# Heavy and light against an S4 domain: an antibody questioned change by change

Target, the S4 domain-containing protein of Aneurinibacillus thermoaerophilus: MNILAVLTQTGMCPTHGEARRMVFQGAVKVDKELTNNPDLRLQDGIYEVSVGIKKNCILKICGGQLASFFPRKAGR

Starting antibody, heavy and light variable domains: VH: EVQLQQSGAELVKPGSSVKISCKTSGDTSTDYSMNWVKQSHGKSLEWIGNIWTYDGDTRYNQKFKGKATLTVDKSSSTAYIQLNSLTSEDSAVYYCARILVIPDSDDLSLKIYWGQGTTLTVSS VL: DIVMTQSPASLSASVGDTVTITCRASEFIARNLTWYQQKQGGSPQLLVYAANKLADAVPSRFSGSGSGTQFSLKINRLQPEDFGTYYCQHFNYNGAAFGGGTKLEIK

The predicted pose of the binder on its target:
């Protein structure tokens, strides 16, 4: 599943354009590892995805789609 | 065991304000979201908003902006909803609910703890 | 804001029946849908999360299904304790919305 779709479907970014900008700005992390690739595709599995220091979600990808997600704040 | 205890029923006059409390016991976790839900008599549930205990950040249903104010006191493990400018339409049961997400190696588990509800009656 | 449309609004059934309740989201929500049961005089209780996962201690006669915008809750071999009101809900980082509820009355 494409990272921009993840960011928009979770509500962390309002648009694909903002999601793309946040990725290029180095504001997006997947499992606490920064990504600057807006074409990143996540395989099936469980991920922590964050935008900046305060927005994150824990989510599951199944069958190439967002199966579940739950918003959290930094500091857990 | 986690328990949410809400303050008692309120009977108030139109135009007044009320503050309902929700105290968490049985858990030392301080980083969660407290949700507030309205249920008018014989009606569906309405999400009012939530507050993150980490930084006091809030989200409101647009319908309740200006009506409801959510706060938290971390030292007492107590969340509050204040309702202002009360009318008979504000008469309802108000619930607090705490959502807990537990990641496992292969899955995500969800637990939700509910308060017992607080009946608010705004007399005409 | 996302709107959750639930149907039917009320349903009468007998013990032993199979019933299905539906919920539709106004936007794509993947599988991020929860179901609650509320018995008369009680608080809501979690039944199903992530569209199809049973909460702890929920009997296996309950099952959830769906993805995207269309979701269902199925109750097999209806028992007297299943009487009450059922709600669907979606939540994300921006907020939450409940369906209108389904009152299940046992004949």
């Amino acid at each position: 599943m494409n990272i921009l779709a993840v960011l928009t479907q979770t509500g962390m970014c309002p648009t694909h354009g903002e999601a793309r900008r946040m990725v290029f700005q180095g504001a997006v992390k997947v499992d606490k590892e920064l990504t600057n690739n807006p074409d990143l595709r996540l395989q099936d599995g469980i991920y922590e995805v964050s935008v900046g220091i305060k927005k994150n979600c824990i989510l599951k990808i199944c069958g190439g789609q967002l199966a579940s997600f739950f918003p959290r704040k930094a500091g857990r | 065991e986690v328990q949410l205890q809400q303050s008692g029923a309120e009977l108030v006059k139109p135009g007044s304000s009320v503050k309902i409390s929700c105290k968490t016991s049985g858990d030392t976790s301080t980083d969660y979201s407290m949700n507030w839900v309205k249920q008018s008599h014989g009606k569906s549930l309405e999400w009012i908003g939530n507050i993150w205990t980490y930084d006091g950040d809030t989200r409101y249903n647009q319908k309740f902006k200006g009506k409801a104010t959510l706060t938290v006191d971390k030292s007492s493990s107590t969340a509050y909803i204040q309702l202002n400018s009360l009318t008979s339409e504000d008469s309802a049961v108000y619930y607090c609910a705490r959502i807990l997400v537990i990641p496992d190696s292969d899955d995500l588990s969800l637990k939700i703890y509910w308060g017992q509800g607080t009946t608010l009656t705004v007399s005409s | 804001d996302i709107v959750m449309t639930q149907s039917p609004a009320s349903l009468s059934a007998s013990v032993g029946d199979t019933v299905t309740i539906t919920c539709r989201a106004s936007e794509f929500i993947a599988r991020n849908l929860t179901w609650y049961q509320q018995k008369q005089g009680g608080s809501p209780q979690l039944l199903v999360y992530a569209a199809n996962k049973l909460a702890d201690a929920v009997p296996s006669r309950f099952s959830g299904s769906g993805s995207g915008t269309q979701f269902s809750l199925k109750i097999n071999r209806l028992q007297p304790e299943d009487f009450g009101t059922y709600y669907c809900q979606h939540f994300n980082y921006n907020g939450a919305a409940f369906g209108g509820g389904t009152k299940l009355e046992i004949k």

Residues are numbered sequentially along each chain. Every structure and binding verdict here is computed from how good the interface looks, and no experiment stands behind any of them.

Look at the site first. The target offers a greasy, partly aromatic surface (I46, I58, F69, F70, P71) ringed by positive charge (K54, K55, K60, R72, K73). In the starting model, heavy W52, Y54, D55 and D57 cover the P71 to G75 stretch, with both aspartates in salt bridges to K73. Heavy L108 sits among I46, I58, L59 and F70, while D107 pairs with K60. Light F91 lies on F70 and P71, and light Y93 on K55, P71 and K73. This antibody is the first incumbent; a mutant replaces it only when predicted to bind better.

## Heavy V101P + light R31S

Does heavy V101P + light R31S leave binding intact?

Prediction: No, it impairs binding. Heavy P101 still rests on target F70, as V101 did. Light S31 still touches A67 and adds a backbone-to-backbone hydrogen bond with L66. The only loss is heavy Y54's contact with A74, so the contacts hardly explain the verdict. The incumbent stays.

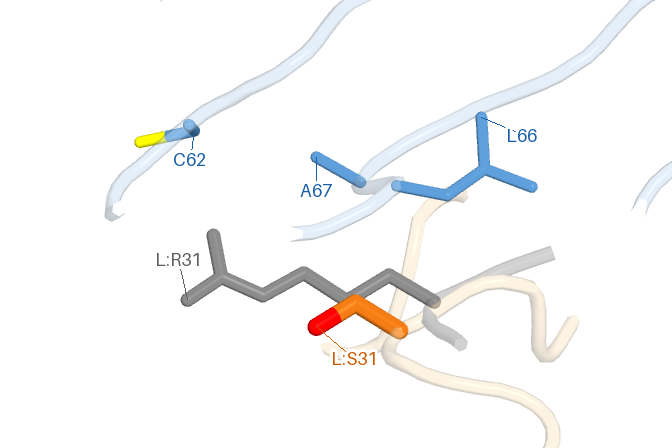
Light R31S near target L66, A67 and C62, with the old side chain gray, the new one orange and the target blue. These views use one predicted model apiece and draw its polar contacts as dashes; the description keeps to bonds found in a majority of the models.

## Light F91D + light N92H

Gain, loss or no change from light F91D + light N92H?

Prediction: Loss, and a large one. F91 covers target F70 and P71, and N92 touches F69. The mutant's pose is too uncertain to read new contacts. A likely reason is that D91 puts a charge where the target offers greasy surface. The incumbent stays.

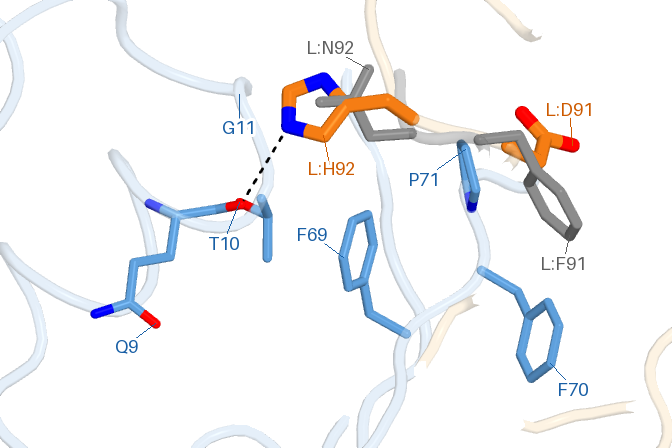
Light F91D and N92H beside target residues including F69, F70 and P71.

## Heavy D55N + light Y93I

Is the heavy D55N + light Y93I mutant a better binder than the incumbent?

Prediction: No, it's a much poorer binder. Heavy D55 forms a salt bridge with target K73, and light Y93 lies against K55, P71 and K73. The model does not settle on a reliable replacement pose. Asparagine carries no charge to pair with K73, which may be part of the trouble; isoleucine's share cannot be separated. The incumbent stays.

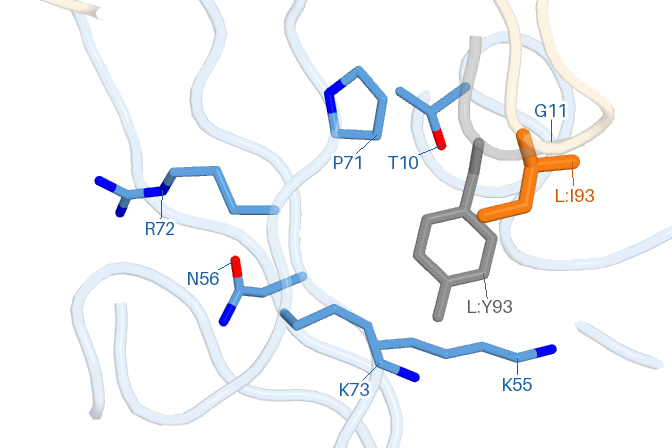
Light Y93I, the mutant laid onto the earlier design's pose, near target K55, P71 and K73.

## Heavy D57Q + light F28M + light R31T

If the binder carried heavy D57Q + light F28M + light R31T, would its binding to the target get stronger?

Prediction: No, it would weaken instead, and badly. Heavy D57 pairs with target K73, light F28 sits on Q9, and light R31 on A67. What replaces them cannot be read with confidence. Neutral Q57 gives up the charge pairing, a plausible but unisolated cause. The incumbent stays.

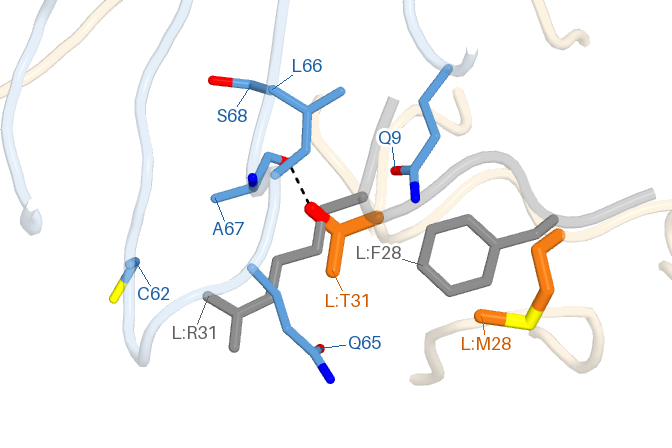
Light F28M and R31T around target Q9, L66 and A67.

## Heavy I102D + light Y93W + light N94S

Does heavy I102D + light Y93W + light N94S leave the binding affinity intact?

Prediction: No, affinity drops. Heavy I102 has no steady target contact to lose. Light Y93 touches K55, P71 and K73, and the N94 side chain hydrogen-bonds to the backbone of G11. With no trustworthy pose for the mutant, the contacts cannot say which change hurts. The incumbent stays.

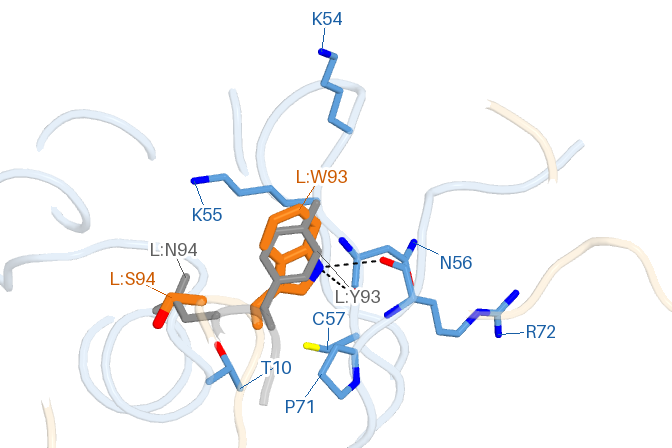
Light Y93W and N94S near target residues including T10, K55 and P71.

## Heavy D106G + light R31G + light N94S

Does heavy D106G + light R31G + light N94S leave binding intact?

Prediction: Yes, and it improves it. Heavy D106 only grazes target I46 and K60; G106 makes a hydrogen bond to K60 through its own backbone. Light G31 gives up A67, and S94 gives up the bond to G11. Elsewhere, heavy D57 gains a salt bridge with K54, and the R59 side chain a hydrogen bond to K54's backbone. The added charge pairing may outweigh the losses, though no single change can claim the credit. All three changes carry forward in the new incumbent.

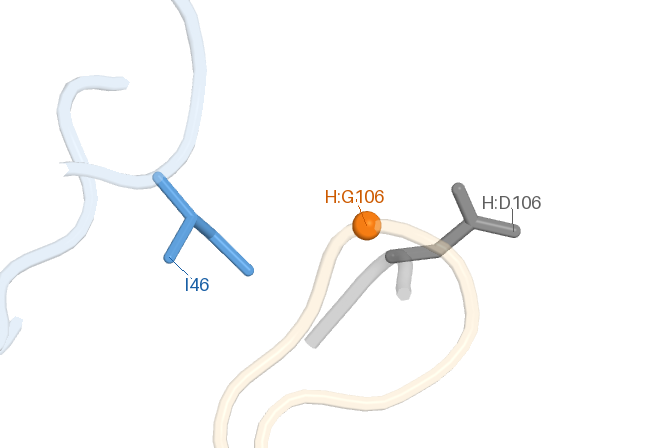
Heavy D106G beside target I46.

## Light Y49L + light F91Y

Gain, loss or no change from light Y49L + light F91Y?

Prediction: Loss, again large. Light Y49 merely brushes target F70, and L49 has no steady contact. Y91 keeps P71 but lets go of F70, while heavy D57 loses its salt bridge with K54. Tyrosine's added polarity may suit the greasy F70 less well than phenylalanine. The incumbent stays.

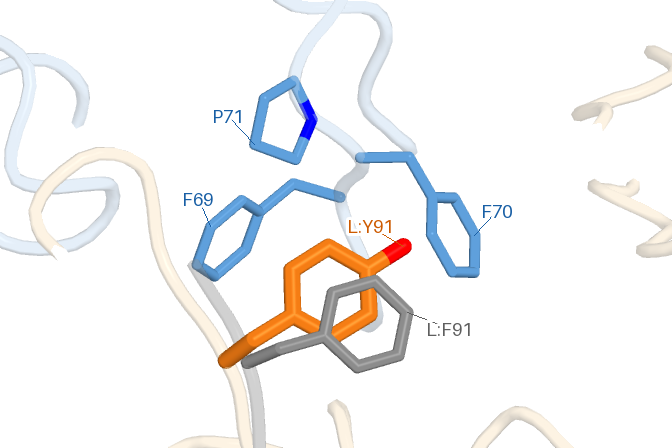
Light F91Y, with the old binder laid onto the new pose, near target F69, F70 and P71.

## Heavy D31Y + light F91L

Is the heavy D31Y + light F91L mutant a better binder than the incumbent?

Prediction: No, it's a far poorer binder. Heavy D31 rests on target A74; Y31 only grazes R76. Light F91 covers F70 and P71, whereas L91 has just a faint contact with F69. Losing the aromatic ring at 91 is a reasonable suspect, but D31Y came along with it. The incumbent stays.

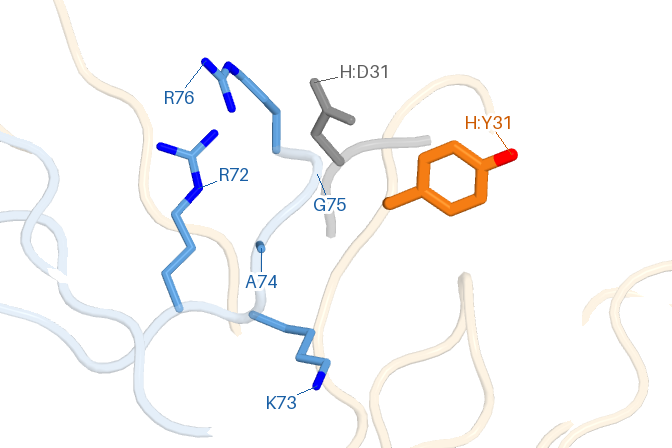
Heavy D31Y near the target stretch from R72 to R76.

## Heavy P103S + light F91M

If the binder carried heavy P103S + light F91M, would its binding to the target get stronger?

Prediction: No, it would weaken instead. Heavy P103 sits on target I58, while S103 only skims I46 and I58. Light M91 drops F70 and P71 for a faint touch on F69. Small, polar serine probably offers the greasy I58 less than proline does. The incumbent stays.

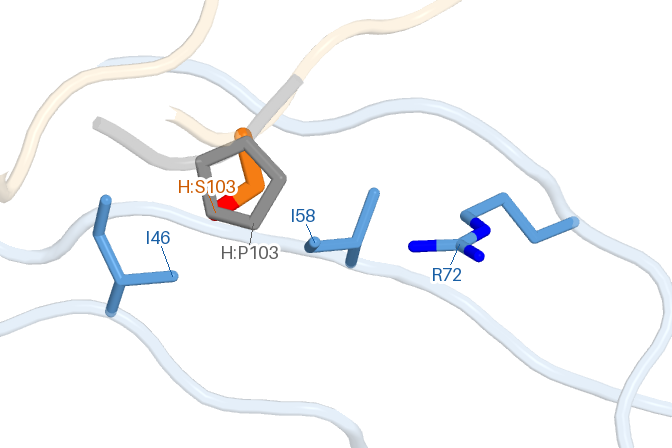
Heavy P103S near target I46, I58 and R72.

## Heavy T30V + heavy D55N + light Y93D

Does heavy T30V + heavy D55N + light Y93D leave the binding affinity intact?

Prediction: No, affinity drops sharply. Heavy residue 30 has no steady contact before or after. N55 loses the salt bridge with target K73. Light Y93 touches G11, M12 and K55 and hydrogen-bonds to G11's backbone; D93 keeps only K55. The lost charge pair and the lost aromatic surface are both plausible causes. The incumbent stays.

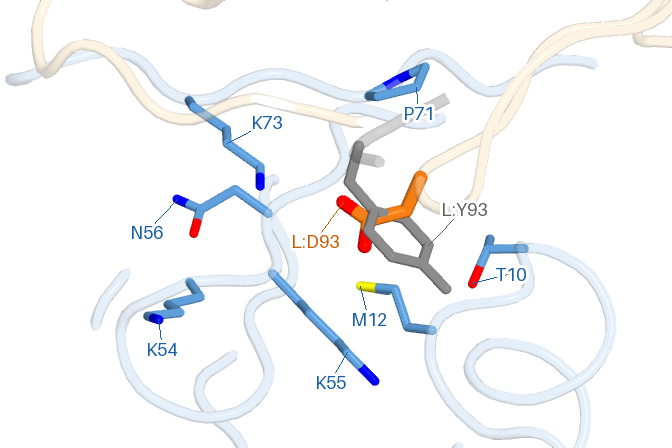
Light Y93D among target residues including M12, K55 and P71.

## Heavy G106S + light Y93W

Does heavy G106S + light Y93W leave binding intact?

Prediction: Yes, and it improves it. Heavy S106 loses G106's backbone hydrogen bond and only grazes target I46 and K60. Light W93 loses Y93's bond to G11 but spreads over T10, G11, M12, K55 and F69. Tryptophan's larger aromatic surface is the likelier source of the gain, though the two changes were not separated. Both carry forward in the new incumbent.

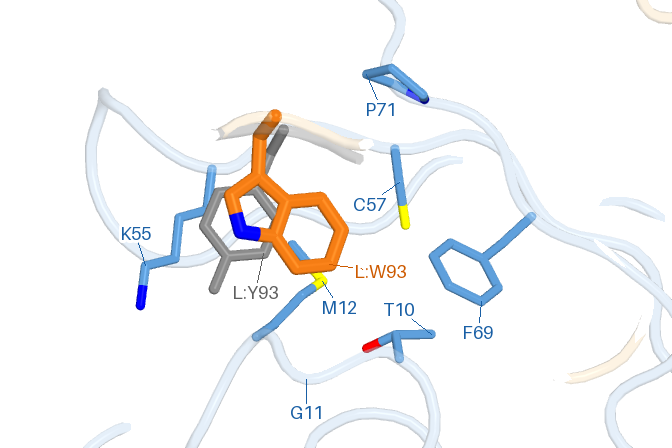
Light Y93W beside target residues including T10, M12, K55 and F69.

## Heavy Y54L + heavy D55F + light G31N

Gain, loss or no change from heavy Y54L + heavy D55F + light G31N?

Prediction: Loss, and a large one. Heavy Y54 covers target K73, A74 and G75; L54 holds none of them. F55 gives up the K73 salt bridge and merely grazes R76. Light N31 trades G31's backbone-to-backbone bond with A67 for faint contacts. An uncharged ring cannot replace aspartate's pairing with lysine, which probably contributes. The incumbent stays.

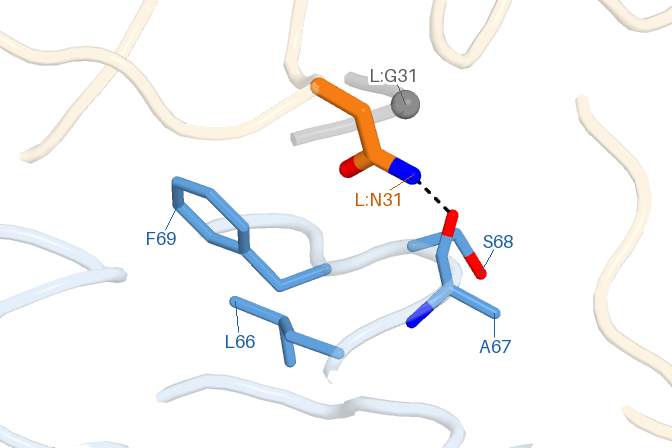
Light G31N near target L66, A67, S68 and F69.

## Heavy R59Q + heavy P103E + heavy L110A

Is the heavy R59Q + heavy P103E + heavy L110A mutant a better binder than the incumbent?

Prediction: No, it's a far poorer binder. Heavy Q59 loses R59's hydrogen bond to the backbone of target K54. E103 keeps I58 and reaches I46 but leaves R72. A110 still touches F70, though its smaller side chain probably covers less of it. The three effects cannot be separated. The incumbent stays.

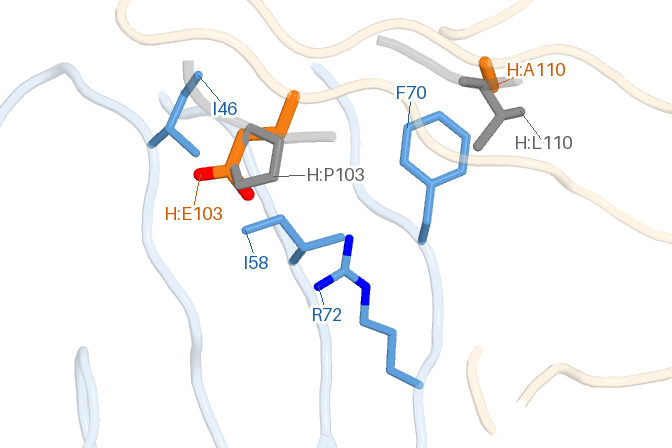
Heavy P103E and L110A near target I46, I58, F70 and R72.

## Light F91W + light W93Y

If the binder carried light F91W + light W93Y, would its binding to the target get stronger?

Prediction: No, it would weaken markedly instead. Light W91 still covers target F70 and P71. Y93 gains hydrogen bonds to T10 and K54, yet leaves G11 and F69. Heavy Y54 also loses K73 and A74. Less aromatic surface at 93 may matter, but the contacts do not fully explain so large a drop. The incumbent stays.

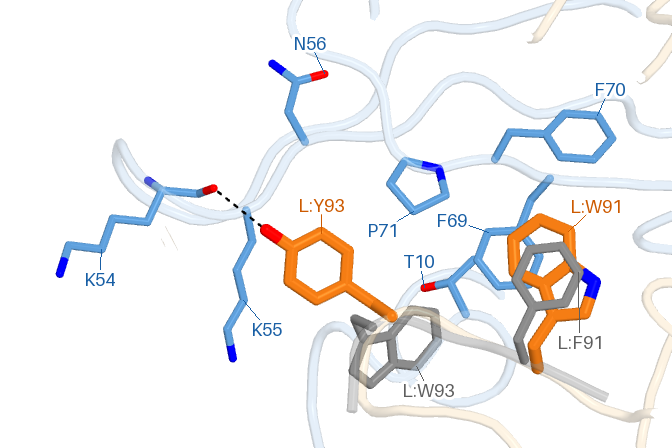
Light F91W and W93Y, with the old binder laid onto the new pose, near target residues including K55, F70 and P71.

## Heavy D55G + heavy P103V

Does heavy D55G + heavy P103V leave the binding affinity intact?

Prediction: No, affinity drops sharply. Heavy G55 has no side chain to pair with target K73. V103 keeps I58 but loses R72, and heavy W52 and Y54 also lose contacts, with P71 and K73 respectively. The missing salt bridge is a likely contributor, not a proven one. The incumbent stays.

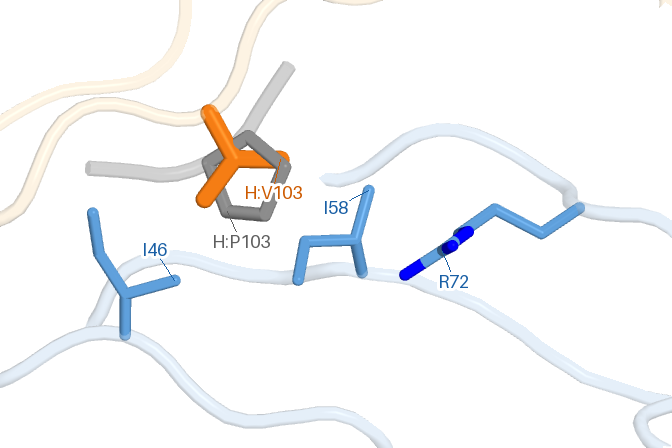
Heavy P103V near target I46, I58 and R72.

## The design that remains

The overall best is the heavy G106S + light Y93W mutant. Relative to the starting antibody it carries heavy D106S and light R31G, Y93W and N94S. It is predicted to bind far better than the start, with moderate confidence in its interface.

Final antibody, heavy and light variable domains: VH: EVQLQQSGAELVKPGSSVKISCKTSGDTSTDYSMNWVKQSHGKSLEWIGNIWTYDGDTRYNQKFKGKATLTVDKSSSTAYIQLNSLTSEDSAVYYCARILVIPDSSDLSLKIYWGQGTTLTVSS VL: DIVMTQSPASLSASVGDTVTITCRASEFIAGNLTWYQQKQGGSPQLLVYAANKLADAVPSRFSGSGSGTQFSLKINRLQPEDFGTYYCQHFNWSGAAFGGGTKLEIK

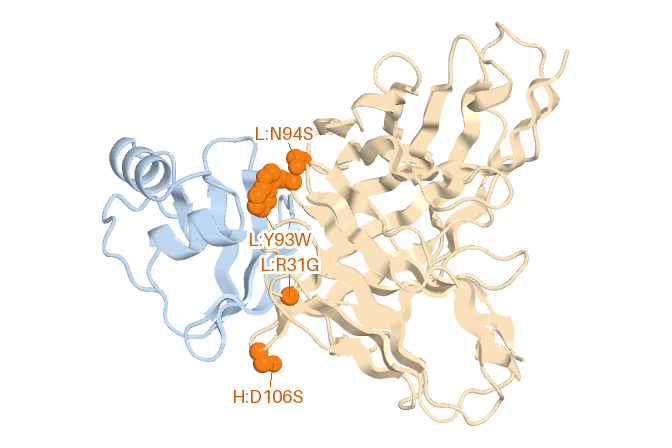
The whole final complex, target pale blue and binder pale orange, with the side chains that differ from the start as orange spheres.

## What this target wants from a binder

The predictions favor negative charge facing the target's lysines. Heavy D55 pairs with K73, and every mutant that replaced it, with N, F or G, fared far worse, always alongside other changes. Heavy D57, which bridges K54 and K73, looks similar on thinner evidence.

They favor phenylalanine at light 91, over F70 and P71: D, Y, L, M and W all came with losses, none tested alone. At light 93 a broad aromatic looks best. Tryptophan appears in the best design, but it also appeared in a mutant that lost, so its neighbors matter.

Heavy P103 against I58 seems worth keeping, since S, E and V each arrived with a loss. Light 31 seems to tolerate glycine, while S, T and N came in weaker mutants. What to avoid, then, is neutralizing the aspartates that face lysine, or putting charge or a smaller side chain where light F91 covers the greasy patch.